Mutations in a minibinder against a Flavobacteriaceae response regulator

The starting design was an 82-residue minibinder modelled against a response regulator from Flavobacteriaceae. All structures and binding effects described here were computed, and none was tested experimentally.

Target sequence: MKLNIMLIDDNKIDLFISKKIIEKATIDTNVRTFVRGNTAINFLKIFEKKKEHQDKFIPDVILLDINMPEMNGFQFLNEFNKLKNIREKPIKIYMLSSSTNIHDVIKVKSEKHCVDFICKPLTTQDFNTILCEFYPYLNSYDYQINPITNYFKKAL

Starting design: HDKRAERELRRELRRQARKHKSPALQAIFAEADIHASEVDAKLLMLLVKALIKRSPKFTQKQLMDLLREFIKEIKEEEAAAQ

Predicted structure:
Amino acid sequence: MKLNIMLIDDNKIDLFISKKIIEKATIDTNVRTFVRGNTAINFLKIFEKKKEHQDKFIPDVILLDINMPEMNGFQFLNEFNKLKNIREKPIKIYMLSSSTNIHDVIKVKSEKHCVDFICKPLTTQDFNTILCEFYPYLNSYDYQINPITNYFKKAL
Amino acid sequence: HDKRAERELRRELRRQARKHKSPALQAIFAEADIHASEVDAKLLMLLVKALIKRSPKFTQKQLMDLLREFIKEIKEEEAAAQ
């Protein structure tokens, strides 16, 4: 089963780094990237207009940069909250930031949706934590604590 | 390719190599120098600077893999545009 990941970040290098971290995970993923929040919202609005499920990308996870020009991450969340049909699917949103700002952390934690805060760059550990929300069996200490298995996957 | 951008990249790589003495970053600068004439030098410069900033969170292997994969993608994009 493939997990649909939407990455939204105006920094193309951070998008590249995050995408590579996600693609090296043990779970198959479909990754779609956006450099602007309004383009990402417009993409989601396509599914809002179509009432029936289609063979189209509907995200399971949104990784959302906070500091973007034109539409920042919080403005994206406001627009996302207006979408009703796509929100029938449980979509998890994680906010990304280049620095730890206590004000932003508090603001993220006050949002109703399953939103959490991650400091950039996205690491393998960060993404494994996200995967455990969808696949709880990945928290088995036999797979999580066995460094030899992780070493061989990293070496490949 | 833009030879002015290539010269600017090589100049910047030399400056960074004098500033950052870690073996991991020295390997990154050497690899980028090899490819300076083969890809868009401005994009490669941006990546190198990003890798310097983020180097404490990644191993040397991870940094080198990111660099090589980025170069591969630039080459593929340039080939597709022809």

The binder faced the target with helices 3 and 4 and the loop between them. On helix 3, L47 and A50 lay against target I13, R54 formed a salt bridge with target D14, and both R54 and K57 touched target P121. Loop residue F58 rested on target I17 and P121. On helix 4, L66 covered target F16, I17 and K20, and F70 met target I13 and F16. Beside this largely hydrophobic patch, binder D65 and E69 paired with target K24, and binder E73 with target K20. This design served as the first lead.

1. Given L47V+F70L, the mutant was expected to fall short of the current lead in binding. Binder L47 and F70 had both covered target I13, with F70 also reaching target F16, and the mutant could not be placed reliably. Smaller side chains probably covered this surface less well, though the two effects could not be separated.

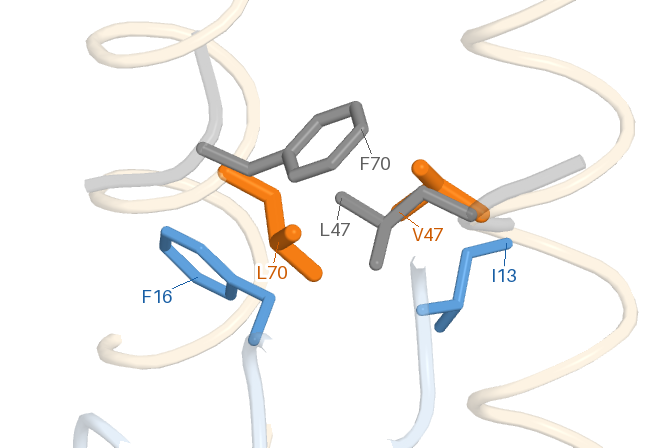
L47V+F70L near target I13 and F16, with old side chains in gray, new ones in orange and target residues in blue. These views use one predicted model apiece and draw its polar contacts as dashes; the text goes by what most predictions agree on, which may be fewer bonds.

2. The sequence containing Q62R was predicted to bind more loosely. Binder Q62, on helix 4, had only grazed target T124, and with arginine no dependable arrangement emerged. A longer, positive side chain may have been unwelcome near target K20 and K24.

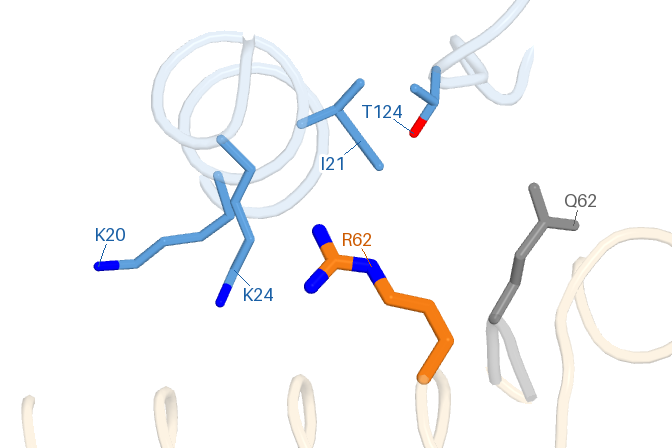
Q62R with target K20, I21, K24 and T124.

3. The modelled interaction between the target and the E69Q mutant suffered. Binder E69 had lain along target K20 and paired with K24, whereas the mutant's placement was uncertain. Glutamine keeps glutamate's size without its charge, suggesting that negative charge mattered beside these lysines.

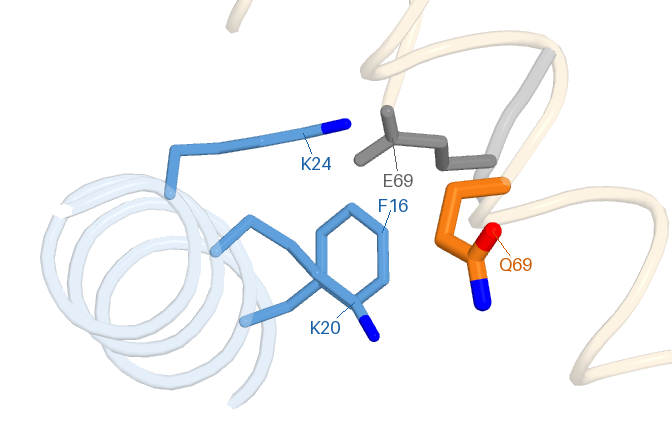
E69Q with target F16, K20 and K24.

4. Given E69D+I74L, the mutant was expected to far surpass the current lead in binding, and it took over that role. The shorter D69 kept the contact with target K20 and the salt bridge to K24, while binder position 74, on helix 4, had no lasting target contact before or after. Binder Q62 gained a hydrogen bond to target T124, but A50 eased away from target I13 and L66 from target F16. These contacts did not readily explain so large a gain, and neither mutation could be credited alone.

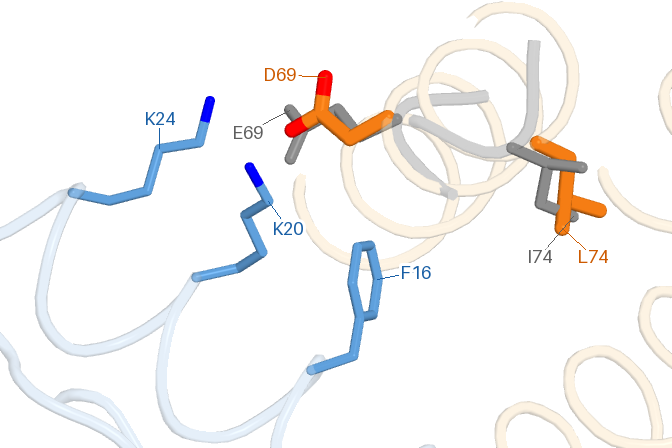
E69D+I74L with target F16, K20 and K24.

5. The sequence containing Q62Y was predicted to bind far more loosely than the current lead. Binder Q62 had been hydrogen-bonded to target T124, and the mutant had no clear position on the target. A rigid, bulky ring probably could not reproduce glutamine's polar contact.

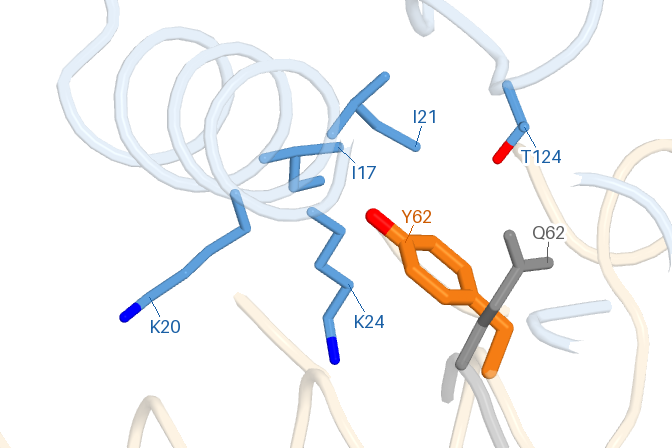
Q62Y with target I17, K20, I21, K24 and T124.

6. The computed interaction with the D69N+F70Y mutant suffered badly. The mutations removed the charge paired with target K24 and added a hydroxyl to the ring lying on target I13 and F16. Either could have been costly, and the complex was too uncertain to show new contacts.

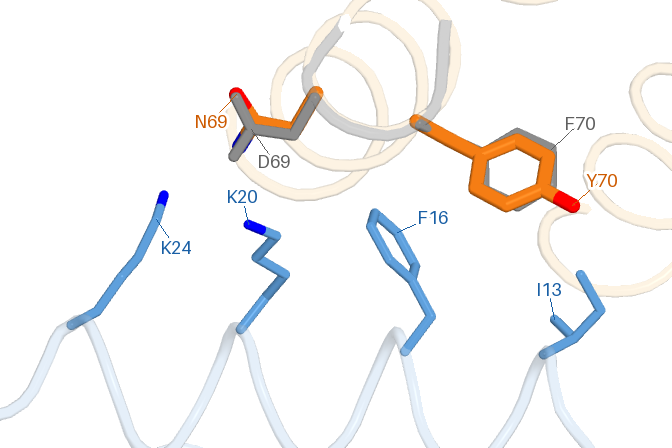
D69N+F70Y with target I13, F16, K20 and K24.

7. Given A50L, binding was expected to fall far short of the current lead's. Binder A50 only brushed target I13 and I17, so leucine might have filled a gap, yet no reliable complex resulted. Its branched side chain may instead have crowded the place where helix 3 approached the target.

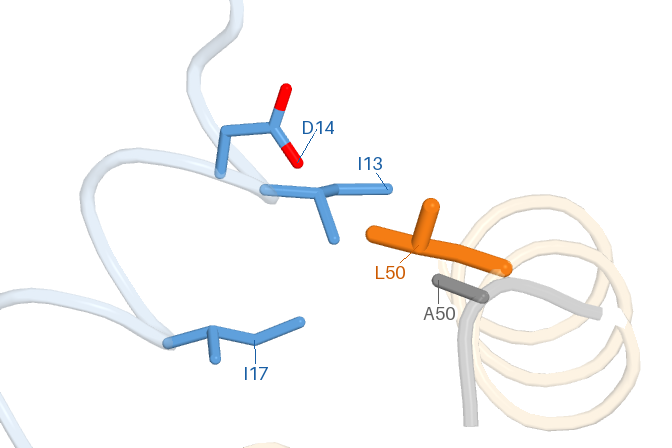
A50L with target I13, D14 and I17.

8. The sequence containing D69N alone was predicted to bind much more loosely. Binder D69 had touched target K20 and paired with K24, and its neutral counterpart left the binding mode unresolved. As with E69Q, replacing an acid with its amide hurt, again pointing to charge.

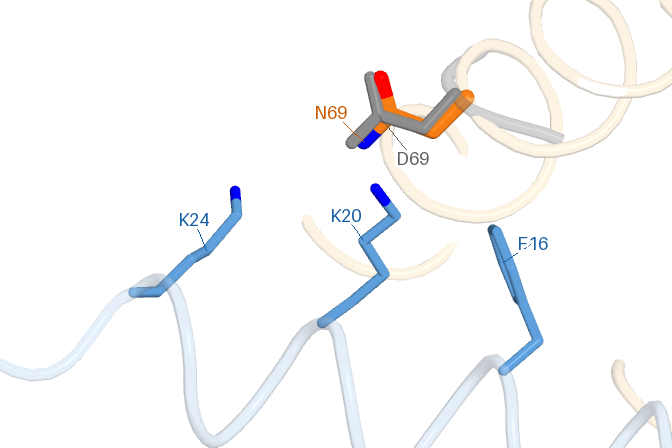
D69N with target F16, K20 and K24.

9. The modelled interaction with the F58I mutant suffered greatly. Binder F58 had nestled against target I17, I21 and P121, but isoleucine held no persistent contact and the binder shifted. Binder K57 left target P121, L66 traded target I17 for F16, D69 also met target F16, and Q62 exchanged its bond to target T124 for contact with Y151. The large ring therefore seemed to anchor the binder's loop.

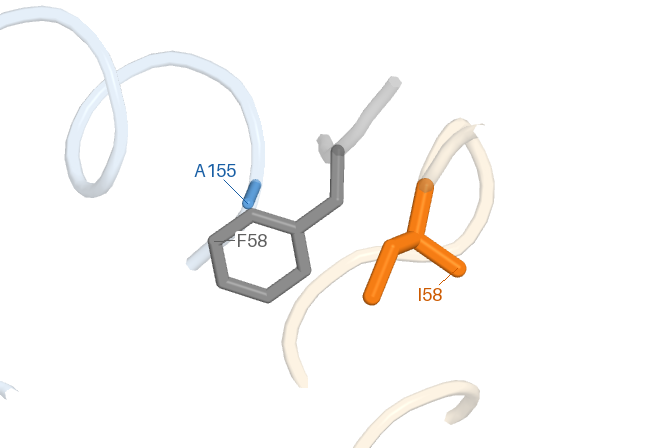
F58I with target A155, the old binder superimposed on the new pose.

10. Given Q62W+F70I, the mutant was expected to trail the current lead in binding by a wide margin. It replaced both the glutamine bonded to target T124 and the ring covering target I13 and F16, and its new contacts could not be established. Excess bulk at 62, poorer coverage at 70, or both may have been responsible.

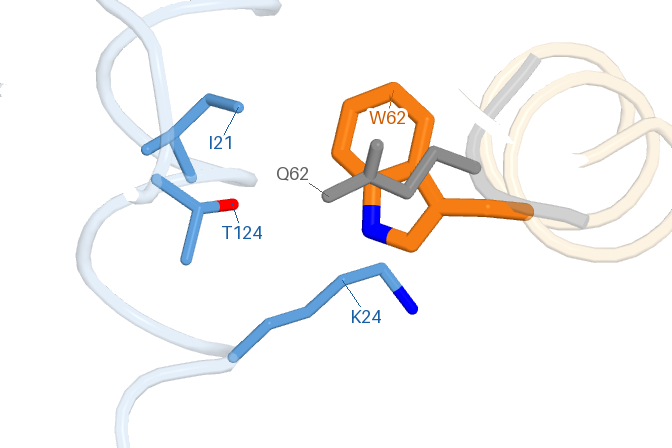
Q62W with target I21, K24 and T124.

11. The sequence containing A50R+D65N was predicted to bind more loosely. Binder R50 reached further than alanine, lying against target I13 and forming a salt bridge with D14, while N65 lost aspartate's faint contact with target K24. Binder R54 gained a hydrogen bond to target S98 but came up against the like charge of target K120. The bond from Q62 to target T124 and the bridge from D69 to target K24 also disappeared. The pair's costs apparently outweighed its new contacts.

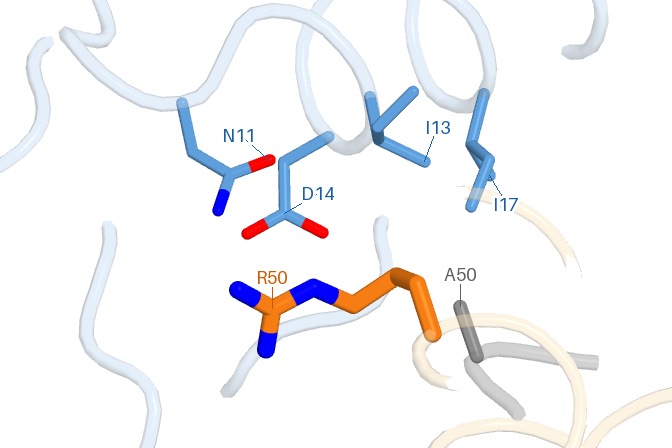
A50R with target N11, I13, D14 and I17.

12. The computed interaction with the L66F mutant benefited, and it became the current lead. Binder F66 retained leucine's contacts with target I17 and K20 and extended to I21, so the larger ring probably filled this hydrophobic surface better. Binder D69 lost its salt bridge to target K24, suggesting that this particular pairing was dispensable even if a nearby negative charge helped.

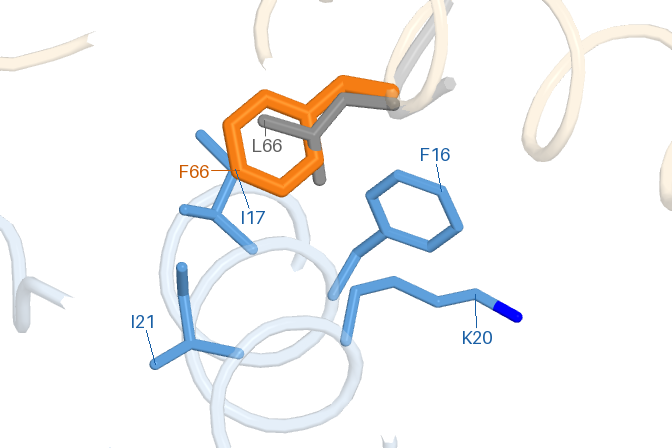
L66F with target F16, I17, K20 and I21.

13. Given R54Y, the mutant was expected to surpass the current lead in binding, and the mutation was carried forward. Binder Y54 replaced the salt bridge to target D14 with a hydrogen bond, stayed on target P121, and added packing against target D14 and I17. An aromatic ring seemed to suit this partly nonpolar site better than a flexible, charged chain.

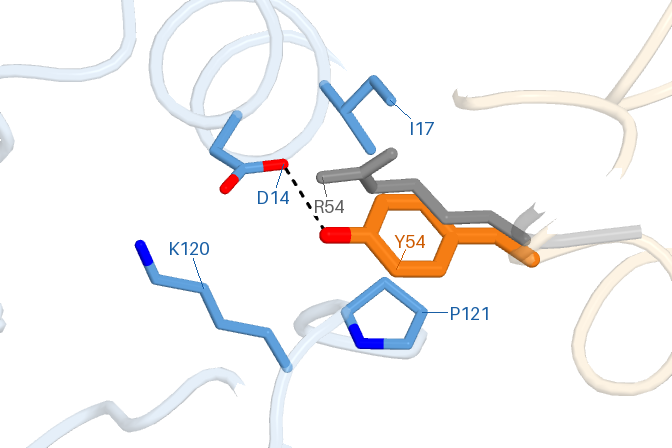
R54Y with target D14, I17, K120 and P121.

14. The sequence containing F70M+E73F was predicted to bind less tightly. Binder M70 kept target F16 but lost I13, and F73 gave up glutamate's contact with target F16 and salt bridge to K20. Binder D69 paired with that lysine instead, while binder L47 and F66 lost contact with target F16. Thinner coverage of the patch plausibly contributed, though neither mutation was tried alone.

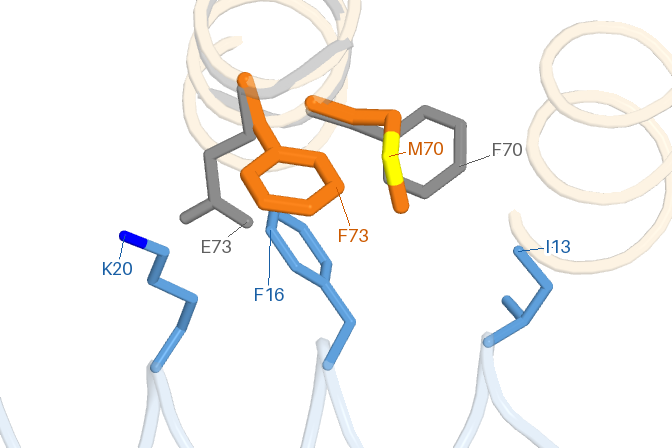
F70M+E73F with target I13, F16 and K20.

15. The modelled interaction with the F70V mutant suffered severely. Binder F70 had spanned target I13 and F16, and with valine no trustworthy placement was found. This single mutation suggested that hydrophobicity was insufficient without the ring's reach.

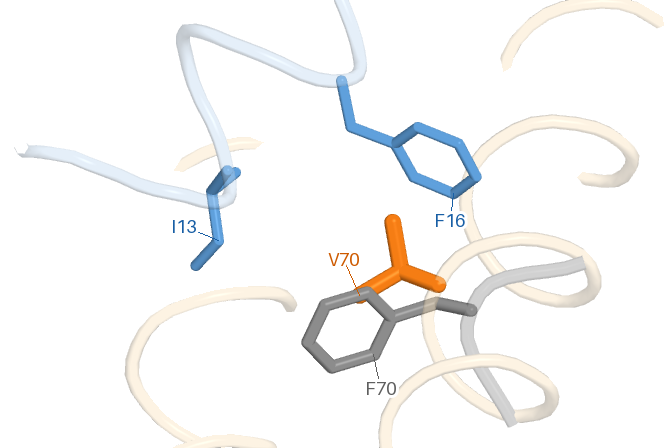
F70V with target I13 and F16.

16. Given Y54F, the mutant was expected to roughly equal the current lead in binding, and tyrosine was retained. Binder F54 lost the hydrogen bond and packing with target D14 but still rested on target I17 and P121. The ring, more than the hydroxyl, thus appeared to account for the benefit of R54Y.

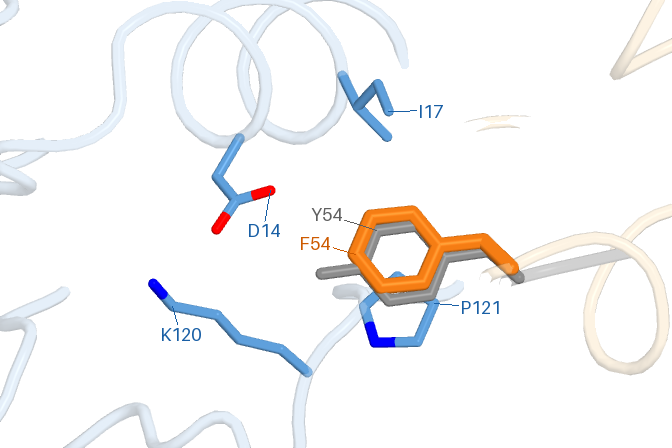
Y54F with target D14, I17, K120 and P121.

17. The sequence containing F66Y was predicted to bind far more loosely. In the current lead, F66 touched target F16, I17, K20 and I21, of which tyrosine kept only I17 and K20. Binder L47 also lost target F16, F58 lost target T123, and Q62 lost its bond to target T124. Unlike position 54, this site probably had no room or polar partner for a hydroxyl.

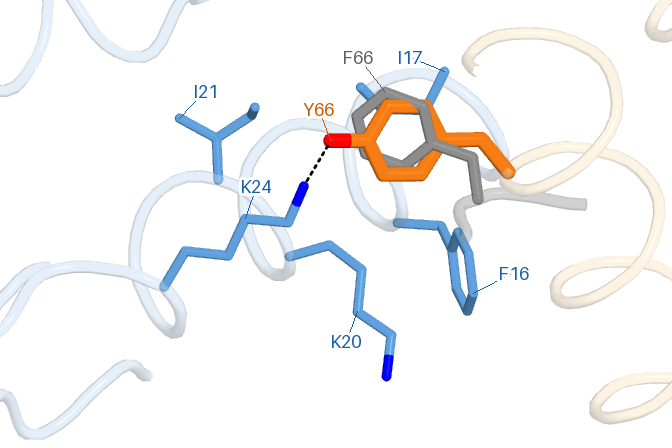
F66Y with target F16, I17, K20, I21 and K24.

18. The computed interaction with the F70S mutant suffered heavily. Without the ring over target I13 and F16, the binder's position was ill defined. Small, polar serine presumably left that surface uncovered, consistent with the result for valine.

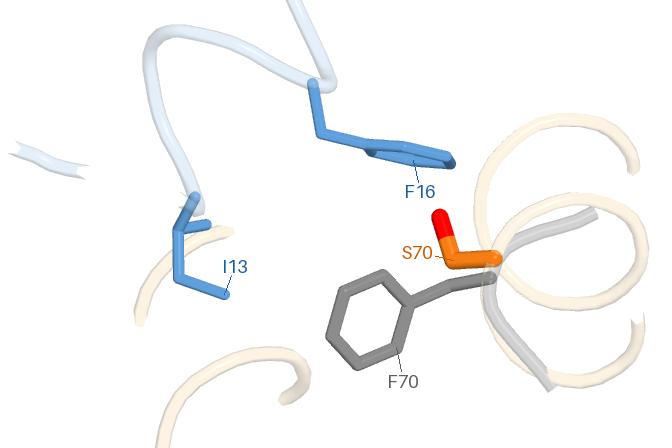
F70S with target I13 and F16, the mutant superimposed on the earlier design's pose.

The best design overall carried R54Y+L66F+E69D+I74L. It was predicted to bind far better than the starting design, and its interface was modelled with confidence.

Final design: HDKRAERELRRELRRQARKHKSPALQAIFAEADIHASEVDAKLLMLLVKALIKYSPKFTQKQLMDFLRDFIKELKEEEAAAQ

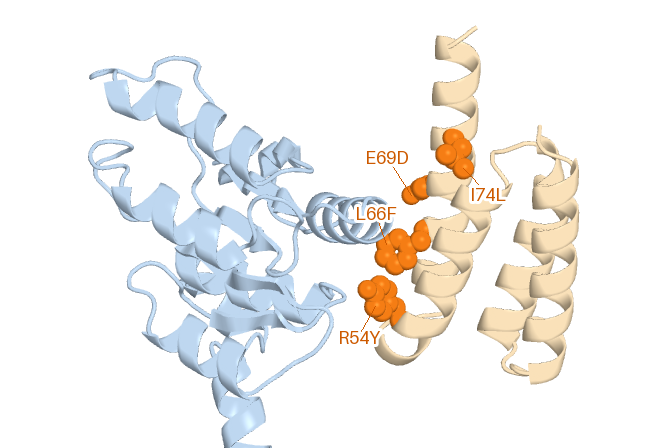
The final complex, with the target in pale blue, the binder in pale orange and side chains that differ from the start as orange spheres.

The predictions favored aromatic coverage of the target's hydrophobic patch of I13, F16, I17, I21 and P121. On the binder, that meant phenylalanine at 58, 66 and 70 and either tyrosine or phenylalanine at 54, with L46, L47 and K57 adding contacts. Around the patch, they favored binder Q62 for its hydrogen bond to target T124 and an acid at 69 near the target's lysines, best as aspartate accompanied by L74. Binder E73 paired with target K20, although its contribution was never isolated. The changes they disfavored in the binder were smaller side chains at 58 or 70, larger ones at 50 or 62, a hydroxyl on the ring at 66, and loss of the negative charge at 69.